The target is a single-stranded DNA-binding protein from a Bacillota bacterium.

Target sequence: MNINNITIAGRLTNDPELTFIGDKGTPKATFKLAVNRIGTDKTDFVPVEVFGNQAENCEKYLVKGQVAGVTGSLRIDSWQKDGNWNSRTYVVASSVQFGNKPNGKQEETRDEEPETVPF

Starting antibody Fv, with heavy and light chains each numbered sequentially: VH: QVQLVQSGAEVKKPGASVKVSCKASGYTDKYDLIHWVRQAPGQRPEWMGWIYLNYDKDKYSQKFQDRVNLTRDTSASTVFMELINLRFEDTAIYYCIRLDLPDPWGQGTLVTVSS VL: EIVLTQSPLSLPVTLGQPASISCRSSQDVRDGLDNTWLNWFQQRPGQSPRRLIYKVSNRDSGVPDRFSGSGSGTDFTLRISRVEAEDIGVYYCMQSLEPPLTFGQGTRLEIK

A model of the two together, with the target as the first chain:
């Protein structure tokens, strides 16, 4: 059995950073989501990576403080440096849905696309 | 067959500027990302920045951002690297690179800075 | 910035014998799609660099099969199974995961 699925929503802690990787310059957008723990004042800061056309859209339209919903897979990369183990935990997005902007600016209307948000 | 062809060698005095061209022939995708690196004698290549040929994006190395200007002429399929306020340490071969090519490196442009 | 450290920096080899070059990265060079963006380049004297290997182990078009790449995590190796006279030059590993593109120090391969 192979199940790996993450569905989270929160506010961006930074503007998405767009880079281009590999031979063909595949777009990659990175940002963190501030995801509040229900019933607490604690916040989880979840790194998110987005690839391809969605990555370009994230960089173009998402801003710091904006709400976004992310569905994807959990990744944990581990490596050893100078005898010490290091790891990186992040979500590889399969879809990103744009929410409210921090100043109440309207989201792009083209993407009133229905999200299959929870249930 | 896609190839990167660079402008010819240049000899400059300290304090001058140089502008190296890199013409991309053949297939062009929306993500025509062209990197610039230089290689001083006996040293590893050093990244200077990247620019898109067909998209309005670029990025500069922090080391070079005050002295390098990357520009493009999309109609000529050409990008340019201009380095100003040249110093003796800028003597190097300057390469453009497009990593999606089987032969990703341009032929190189020797820039010699001497009095 | 991702630092690449090569060893050895100088590699004298007898013709027909194997050679190995190590490259260690300061951090993981994987993307979120399980690609590892570690490349190997050959620079013959007086020439521009030529790509030998991309994504750890894939030989570029026209590269002889005596060249092979391997590795995982942050440790990578370029191997030449039988060194020929035309293999003289400097070998660089390079990461293309993210800017700035970074290179190892280079390994000078010489025939002893």
């Amino acid at each position: 059995m192979n199940i790996n699925n993450i569905t989270i929503a929160g506010r961006l802690t930074n503007d998405p950073e767009l880079t281009f990787i590999g031979d063909k310059g595949t777009p990659k957008a990175t940002f963190k989501l501030a995801v509040n723990r229900i019933g607490t004042d604690k916040t989880d800061f979840v790194p998110v990576e987005v690839f391809g056309n969605q990555a370009e859209n994230c960089e173009k339209y998402l801003v710091k403080g904006q709400v976004a919903g992310v569905t994807g897979s959990l990744r944990i990369d581990s490596w050893q440096k100078d005898g010490n183990w290091n790891s990186r935990t992040y979500v590889v997005a399969s879809s990103v849905q744009f929410g409210n902007k921090p100043n109440g600016k309207q989201e792009e209307t083209r993407d009133e696309e229905p999200e299959t948000v929870p249930f | 067959q896609v190839q990167l062809v660079q402008s010819g060698a240049e000899v400059k005095k300290p304090g001058a500027s140089v502008k190296v061209s890199c013409k991309a022939s053949g297939y062009t995708d929306k993500y025509d990302l062209i990197h610039w690196v230089r290689q001083a004698p006996g040293q590893r290549p050093e990244w200077m920045g990247w620019i898109y040929l067909n998209y309005d994006k670029d990025k500069y190395s922090q080391k070079f951002q005050d002295r390098v200007n990357l520009t493009r002429d999309t109609s000529a399929s050409t990008v340019f690297m201009e380095l100003i306020n040249l110093r003796f340490e800028d003597t190097a071969i300057y390469y453009c690179i497009r990593l999606d090519l089987p032969d990703p490196w341009g032929q190189g442009t020797l820039v010699t800075v001497s009095s | 910035e991702i630092v690449l450290t090569q060893s050895p920096l100088s590699l004298p080899v007898t013709l027909g014998q194997p050679a190995s070059i190590s490259c260690r990265s300061s951090q993981d060079v994987r993307d979120g799609l399980d690609n590892t963006w570690l490349n190997w380049f050959q620079q013959r004297p007086g020439q521009s660099p030529r790509r030998l290997i991309y994504k750890v182990s894939n030989r570029d078009s026209g590269v002889p099969d005596r060249f092979s790449g391997s590795g995982s995590g942050t440790d990578f190796t370029l191997r030449i199974s039988r060194v020929e006279a035309e293999d003289i030059g400097v070998y660089y590993c390079m990461q293309s995961l993210e800017p700035p593109l970074t290179f190892g120090q280079g390994t000078r391969l010489e025939i002893k």

All structures here are computed, and every change in binding is a model's prediction rather than a measurement.

The first variant changes D to N at heavy position 100 (CDR-H3) and D to Y at light position 34 (CDR-L1). Following these mutations, predicted binding is essentially unchanged. Heavy N100 still rests against target K24 and adds a backbone hydrogen bond with target D23. Light Y34 trades a salt bridge to target R75 for a hydrogen bond and packing. Gains and losses may cancel, and the starting sequence remains the working design.

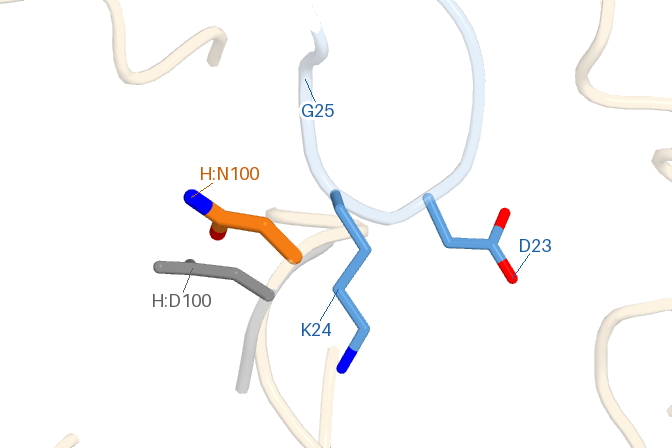
Heavy D to N at position 100 beside target D23, K24 and G25, with the old side chain gray, the new one orange and target residues blue. Here and below, any dashes link polar atoms that lie close in one sampled model; some don't hold up in repeat predictions, and the text doesn't count them.

With K to G at heavy position 30 (CDR-H1) and L to D at light position 33 (CDR-L1), the predicted grip on the target is looser. The variant cannot be placed reliably, so its contacts are unknown. Heavy K30 has no stable contact to lose, whereas light L33 lies against target F51. A carboxylate would be a poor partner for that ring, though glycine could also loosen the heavy loop.

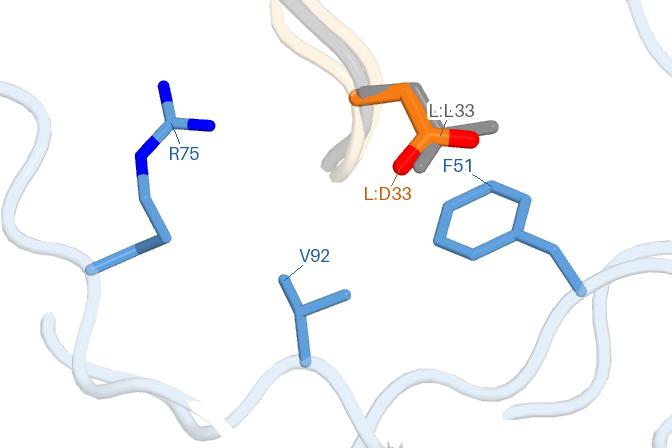
Light L to D at position 33 near target F51, R75 and V92, with the variant overlaid on the earlier pose.

After Y to W at heavy position 31 (CDR-H1) and G to S at light position 32 (CDR-L1), modelled binding is better than that of the working design. Heavy W31 gives up tyrosine's contact with target F20 and its hydrogen bond to E56, but spans target P27 and the helix residues N53 and E56. Light S32 hydrogen-bonds to target E49, previously held by the glycine backbone, and touches Y90. Heavy Y55 also reaches target E56, heavy K57 meets F20, and light S96 bonds to D23. The broad indole and the small hydroxyl are both plausible contributors, and both carry forward.

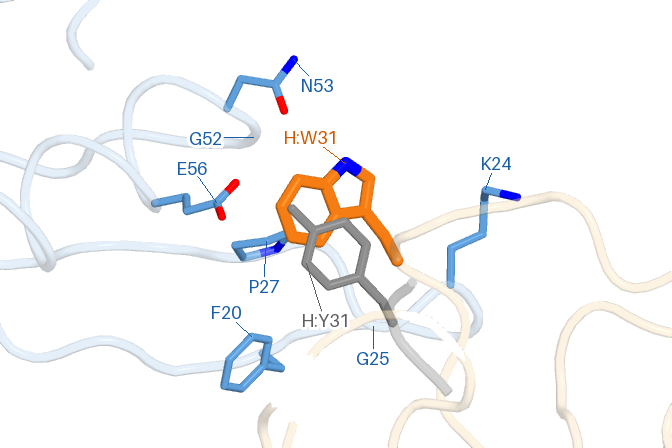
Heavy Y to W at position 31 among target F20, K24, G25, P27, G52, N53 and E56.

With W to H at heavy position 31 and D to Y at light position 34, the model suggests that engagement fades sharply. Heavy H31 only grazes target E56, and contacts elsewhere with target G22 and G25 disappear. Light Y34 meets target R75 just as it does in the first variant, where little changes overall, so the smaller, more polar ring at heavy 31 is the likelier cause.

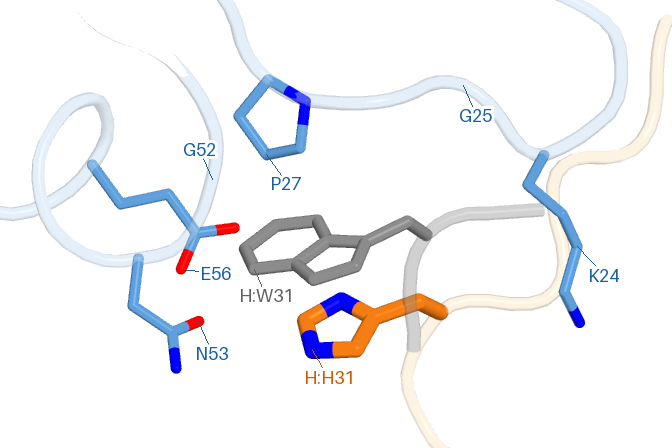
Heavy W to H at position 31 near target K24, G25, P27, G52, N53 and E56.

Changing W to D at heavy position 31 and L to H at heavy position 99 (CDR-H3) is predicted to be unfavorable. Heavy D31 holds no lasting contact, and heavy H99 only skims target D23 and K24, where leucine sits against D23. The salt bridges from heavy D29 to target K24 and from heavy K30 to target E56 also break. Aspartate probably cannot replace the indole's surface and may be repelled by E56.

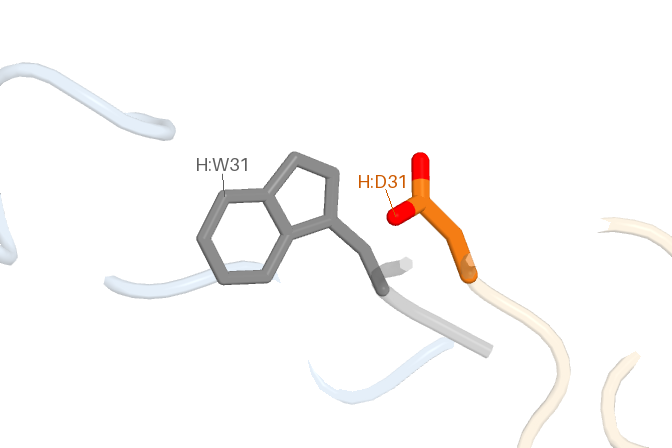
Heavy W to D at position 31, with the old binder overlaid on the new pose and no target residue near enough to draw.

Following D to S at heavy position 29 (CDR-H1) and L to F at light position 97 (CDR-L3), the complex shows about the same predicted binding. Target K24 loses its salt bridges to heavy positions 29 and 100. Light F97 brushes target F20, I21 and G22 without leucine's backbone hydrogen bond to G22. The contacts do not explain why these losses cost so little, and neither mutation is kept.

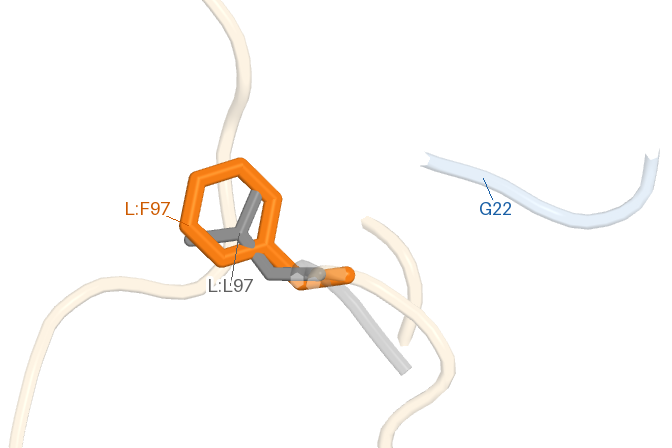
Light L to F at position 97 beside target G22.

The variant with R to Y at light position 30 (CDR-L1) and D to Y at light position 34 has a looser modelled grip. Light Y30 removes a positive charge from beside target R75 but hardly touches it. Light Y34 leans on R75 with neither a salt bridge nor a hydrogen bond. Losing that polar attraction may outweigh the relief from repulsion.

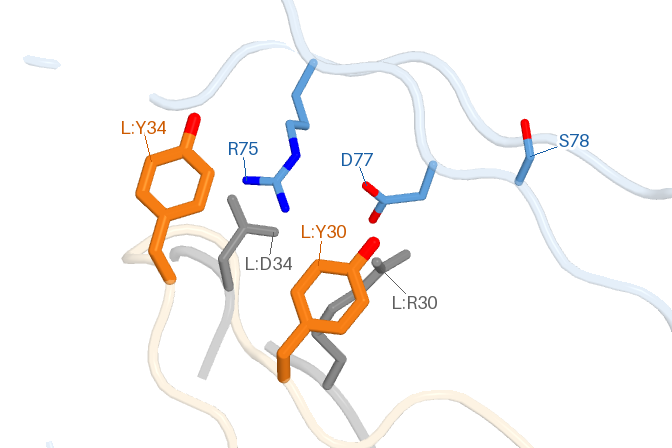
Light R to Y at position 30 and D to Y at position 34 near target R75, D77 and S78.

After Y to M at heavy position 55 (CDR-H2) and L to W at light position 33, predicted binding falls below that of the working design. Heavy M55 still touches target E56, but light W33 leaves target F51 for the C-terminal F119. Heavy W31 gains target G52 and P118, and light S32 reaches F51, while heavy K30 and D100 lose their salt bridges and heavy K57 leaves F20. The bulkier light residue may shift the fit, with the new contacts a poor exchange.

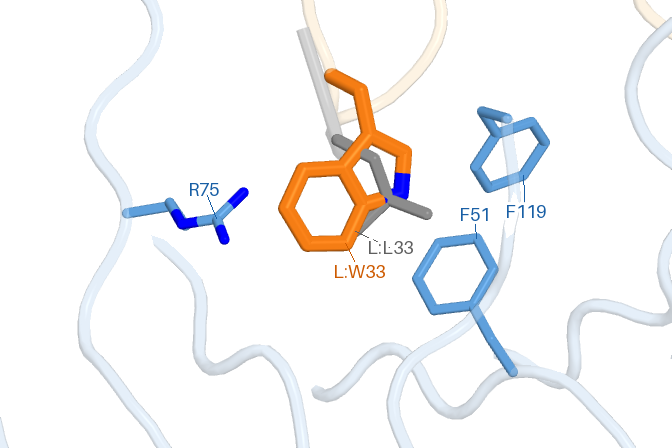
Light L to W at position 33 with target F51, R75 and F119.

With Y to F at heavy position 52 (CDR-H2) and L to M at light position 97, computed engagement likely remains steady. Heavy F52 keeps its ring against target F20 but has no hydroxyl to bond to the G25 backbone. Light M97 loses the backbone bond to target G22 and sits only loosely by I21 and G22. Neither hydrogen bond seems essential, and the working design stands.

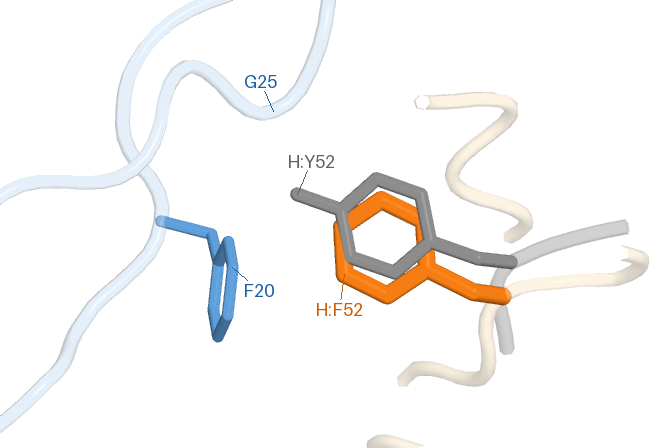
Heavy Y to F at position 52 beside target F20 and G25.

Changing S to M at light position 32 and D to Y at light position 34 is predicted to be strongly unfavorable. Light M32 exchanges target E49 and Y90 for F51 and V92, and light Y34 finds no stable partner. Light L33 comes off target F51, and heavy K57 off F20. Methionine may crowd out the neighboring leucine, and CDR-L1 loses its side-chain bonds to target E49 and R75 at once.

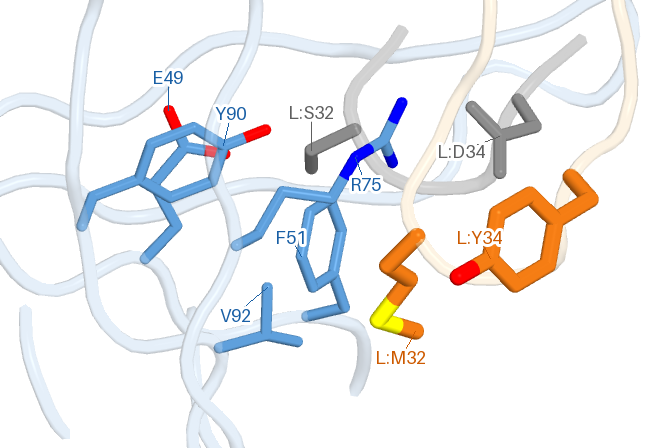
Light S to M at position 32 and D to Y at position 34 with target E49, F51, R75, Y90 and V92.

Following Y to F at heavy position 52 and L to G at heavy position 101 (CDR-H3), the complex shows improved predicted binding. Heavy F52 again stays against target F20 without the bond to G25, and neither residue at heavy 101 makes a steady contact. The contacts leave the gain unexplained. Since F52 brings no gain when paired with light M97, glycine may help by letting CDR-H3 adjust, although M97 could have masked a benefit. Both mutations enter the working design.

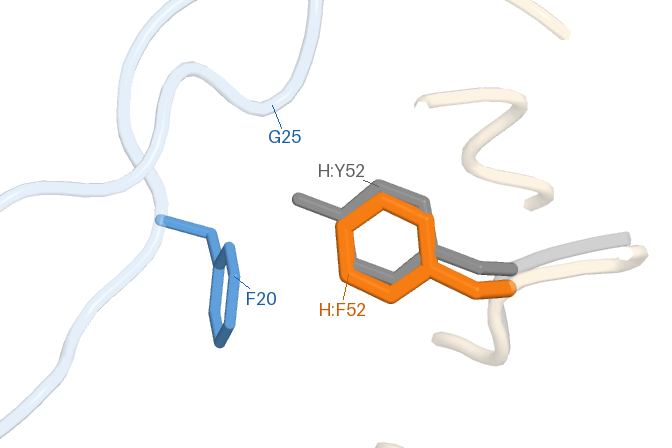
Heavy Y to F at position 52 next to target F20 and G25.

With W to F at heavy position 50 (CDR-H2) and S to I at light position 96 (CDR-L3), the predicted grip is no tighter or looser. The smaller ring still reaches target F20. Light I96 keeps the backbone bond to target G22 and replaces serine's hydrogen bond to D23 with packing. Heavy D100 moves from target K24 to D23, and light R51 loses its salt bridge to D23. This target loop appears to tolerate either kind of contact, and the variant is set aside.

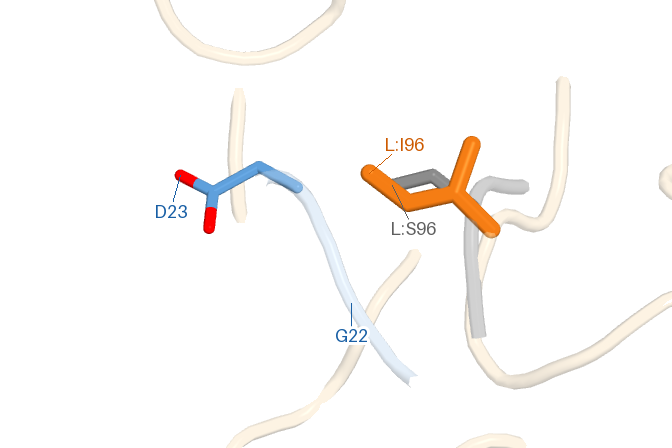
Light S to I at position 96 beside target G22 and D23.

After D to E at heavy position 29 and R to E at light position 30, modelled binding is better than that of the working design. Heavy D29 has no steady contact by this stage, while the longer E29 forms a salt bridge with target K24. Light E30 makes only glancing contact with target R75, but removes the like charge beside it and, unlike the earlier Y30 variant, leaves light D34 in place. Better charge matching is the likely reason, and both mutations are kept.

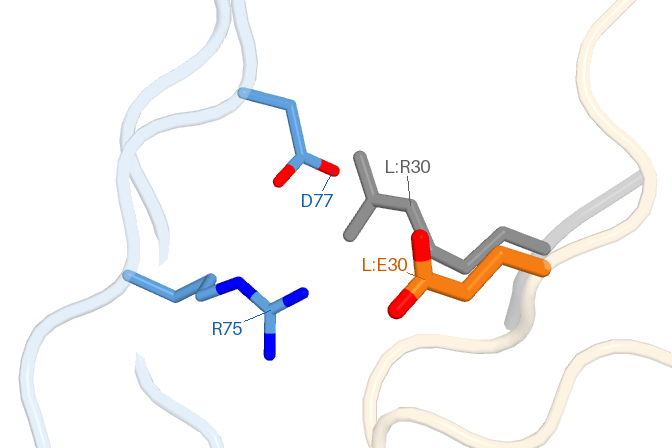
Light R to E at position 30 near target R75 and D77.

With F to I at heavy position 52 and K to W at heavy position 57 (CDR-H2), predicted engagement drops steeply. Both new residues touch target F20, and heavy W31 now does too, but heavy 52 loses target G25. That loss alone hardly explains the size of the drop. Branched isoleucine may fit less well than a flat ring, or the added tryptophan may crowd the site.

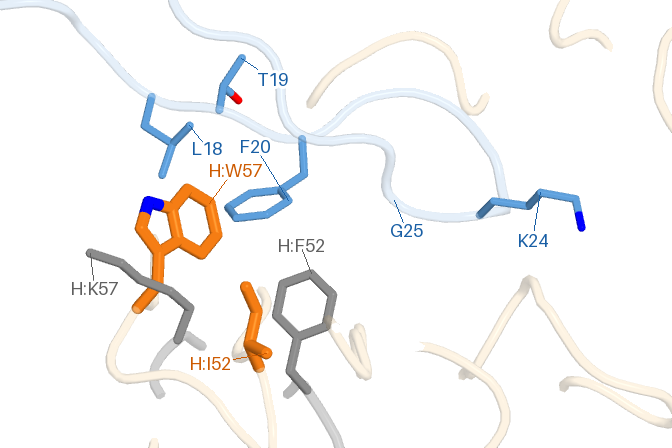
Heavy F to I at position 52 and K to W at position 57 with target L18, T19, F20, K24 and G25.

Changing W back to Y at heavy position 31 and F back to Y at heavy position 52 is predicted to be unfavorable. The hydroxyls restore hydrogen bonds to target E56 and the G25 backbone, but heavy 31 loses target K24 and heavy 52 no longer nestles against G25. Close packing seems to matter more here than these bonds, so both reversions are dropped.

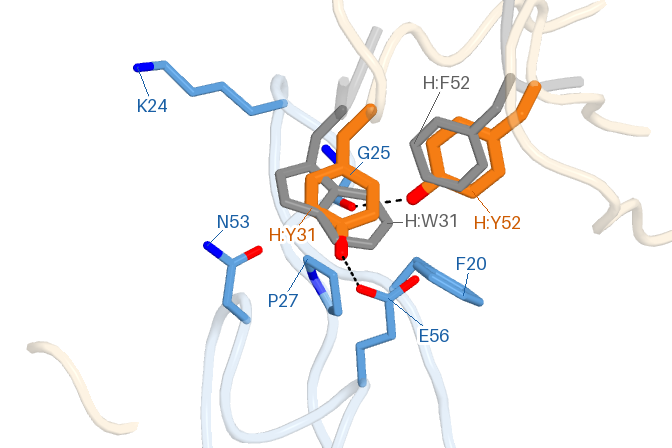
Heavy W to Y at position 31 and F to Y at position 52 with target F20, K24, G25, P27, N53 and E56.

The best design overall carries heavy E29, W31, F52 and G101 with light E30 and S32. It is predicted to bind far better than the start, though its modelled interface is only moderately certain.

Final sequence: VH: QVQLVQSGAEVKKPGASVKVSCKASGYTEKWDLIHWVRQAPGQRPEWMGWIFLNYDKDKYSQKFQDRVNLTRDTSASTVFMELINLRFEDTAIYYCIRLDGPDPWGQGTLVTVSS VL: EIVLTQSPLSLPVTLGQPASISCRSSQDVEDSLDNTWLNWFQQRPGQSPRRLIYKVSNRDSGVPDRFSGSGSGTDFTLRISRVEAEDIGVYYCMQSLEPPLTFGQGTRLEIK

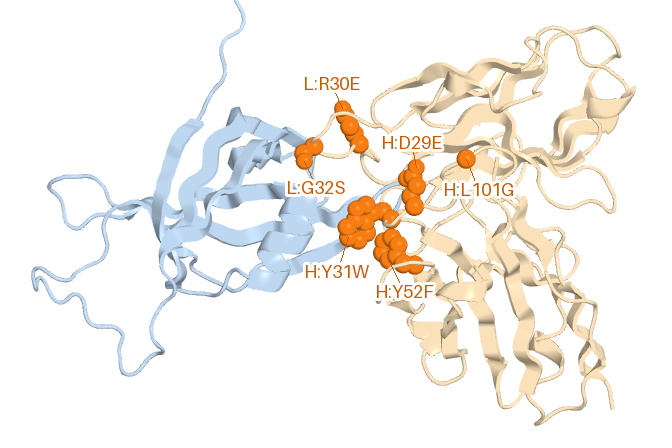
The final complex, with the target pale blue, the binder pale orange and side chains that differ from the start as orange spheres.

The predictions favor aromatic cover for the target's strand and helix surface: tryptophan at heavy 31 across target K24, P27 and E56, and rings at heavy 50 and 52 against F20. The target's G22 to K24 loop takes backbone bonds from light 96 and 97 and appears more forgiving of side-chain changes. On the light chain, the favored pattern is a small hydroxyl at 32 for target E49 and leucine at 33 for F51. Opposite charges complete the interface, with heavy E29 at target K24, heavy K30 at E56, light R51 at D23 and light D34 at R75. Glycine at heavy 101 and glutamate at light 30 accompany predicted gains with little or no contact.

Because mutations come in pairs, individual effects remain inferences. With that caution, the predictions argue against smaller residues at heavy 31, bulk at light 32, tryptophan or aspartate at light 33, and isoleucine at heavy 52 combined with tryptophan at heavy 57. Tyrosine at light 34 never appears in a variant predicted to improve.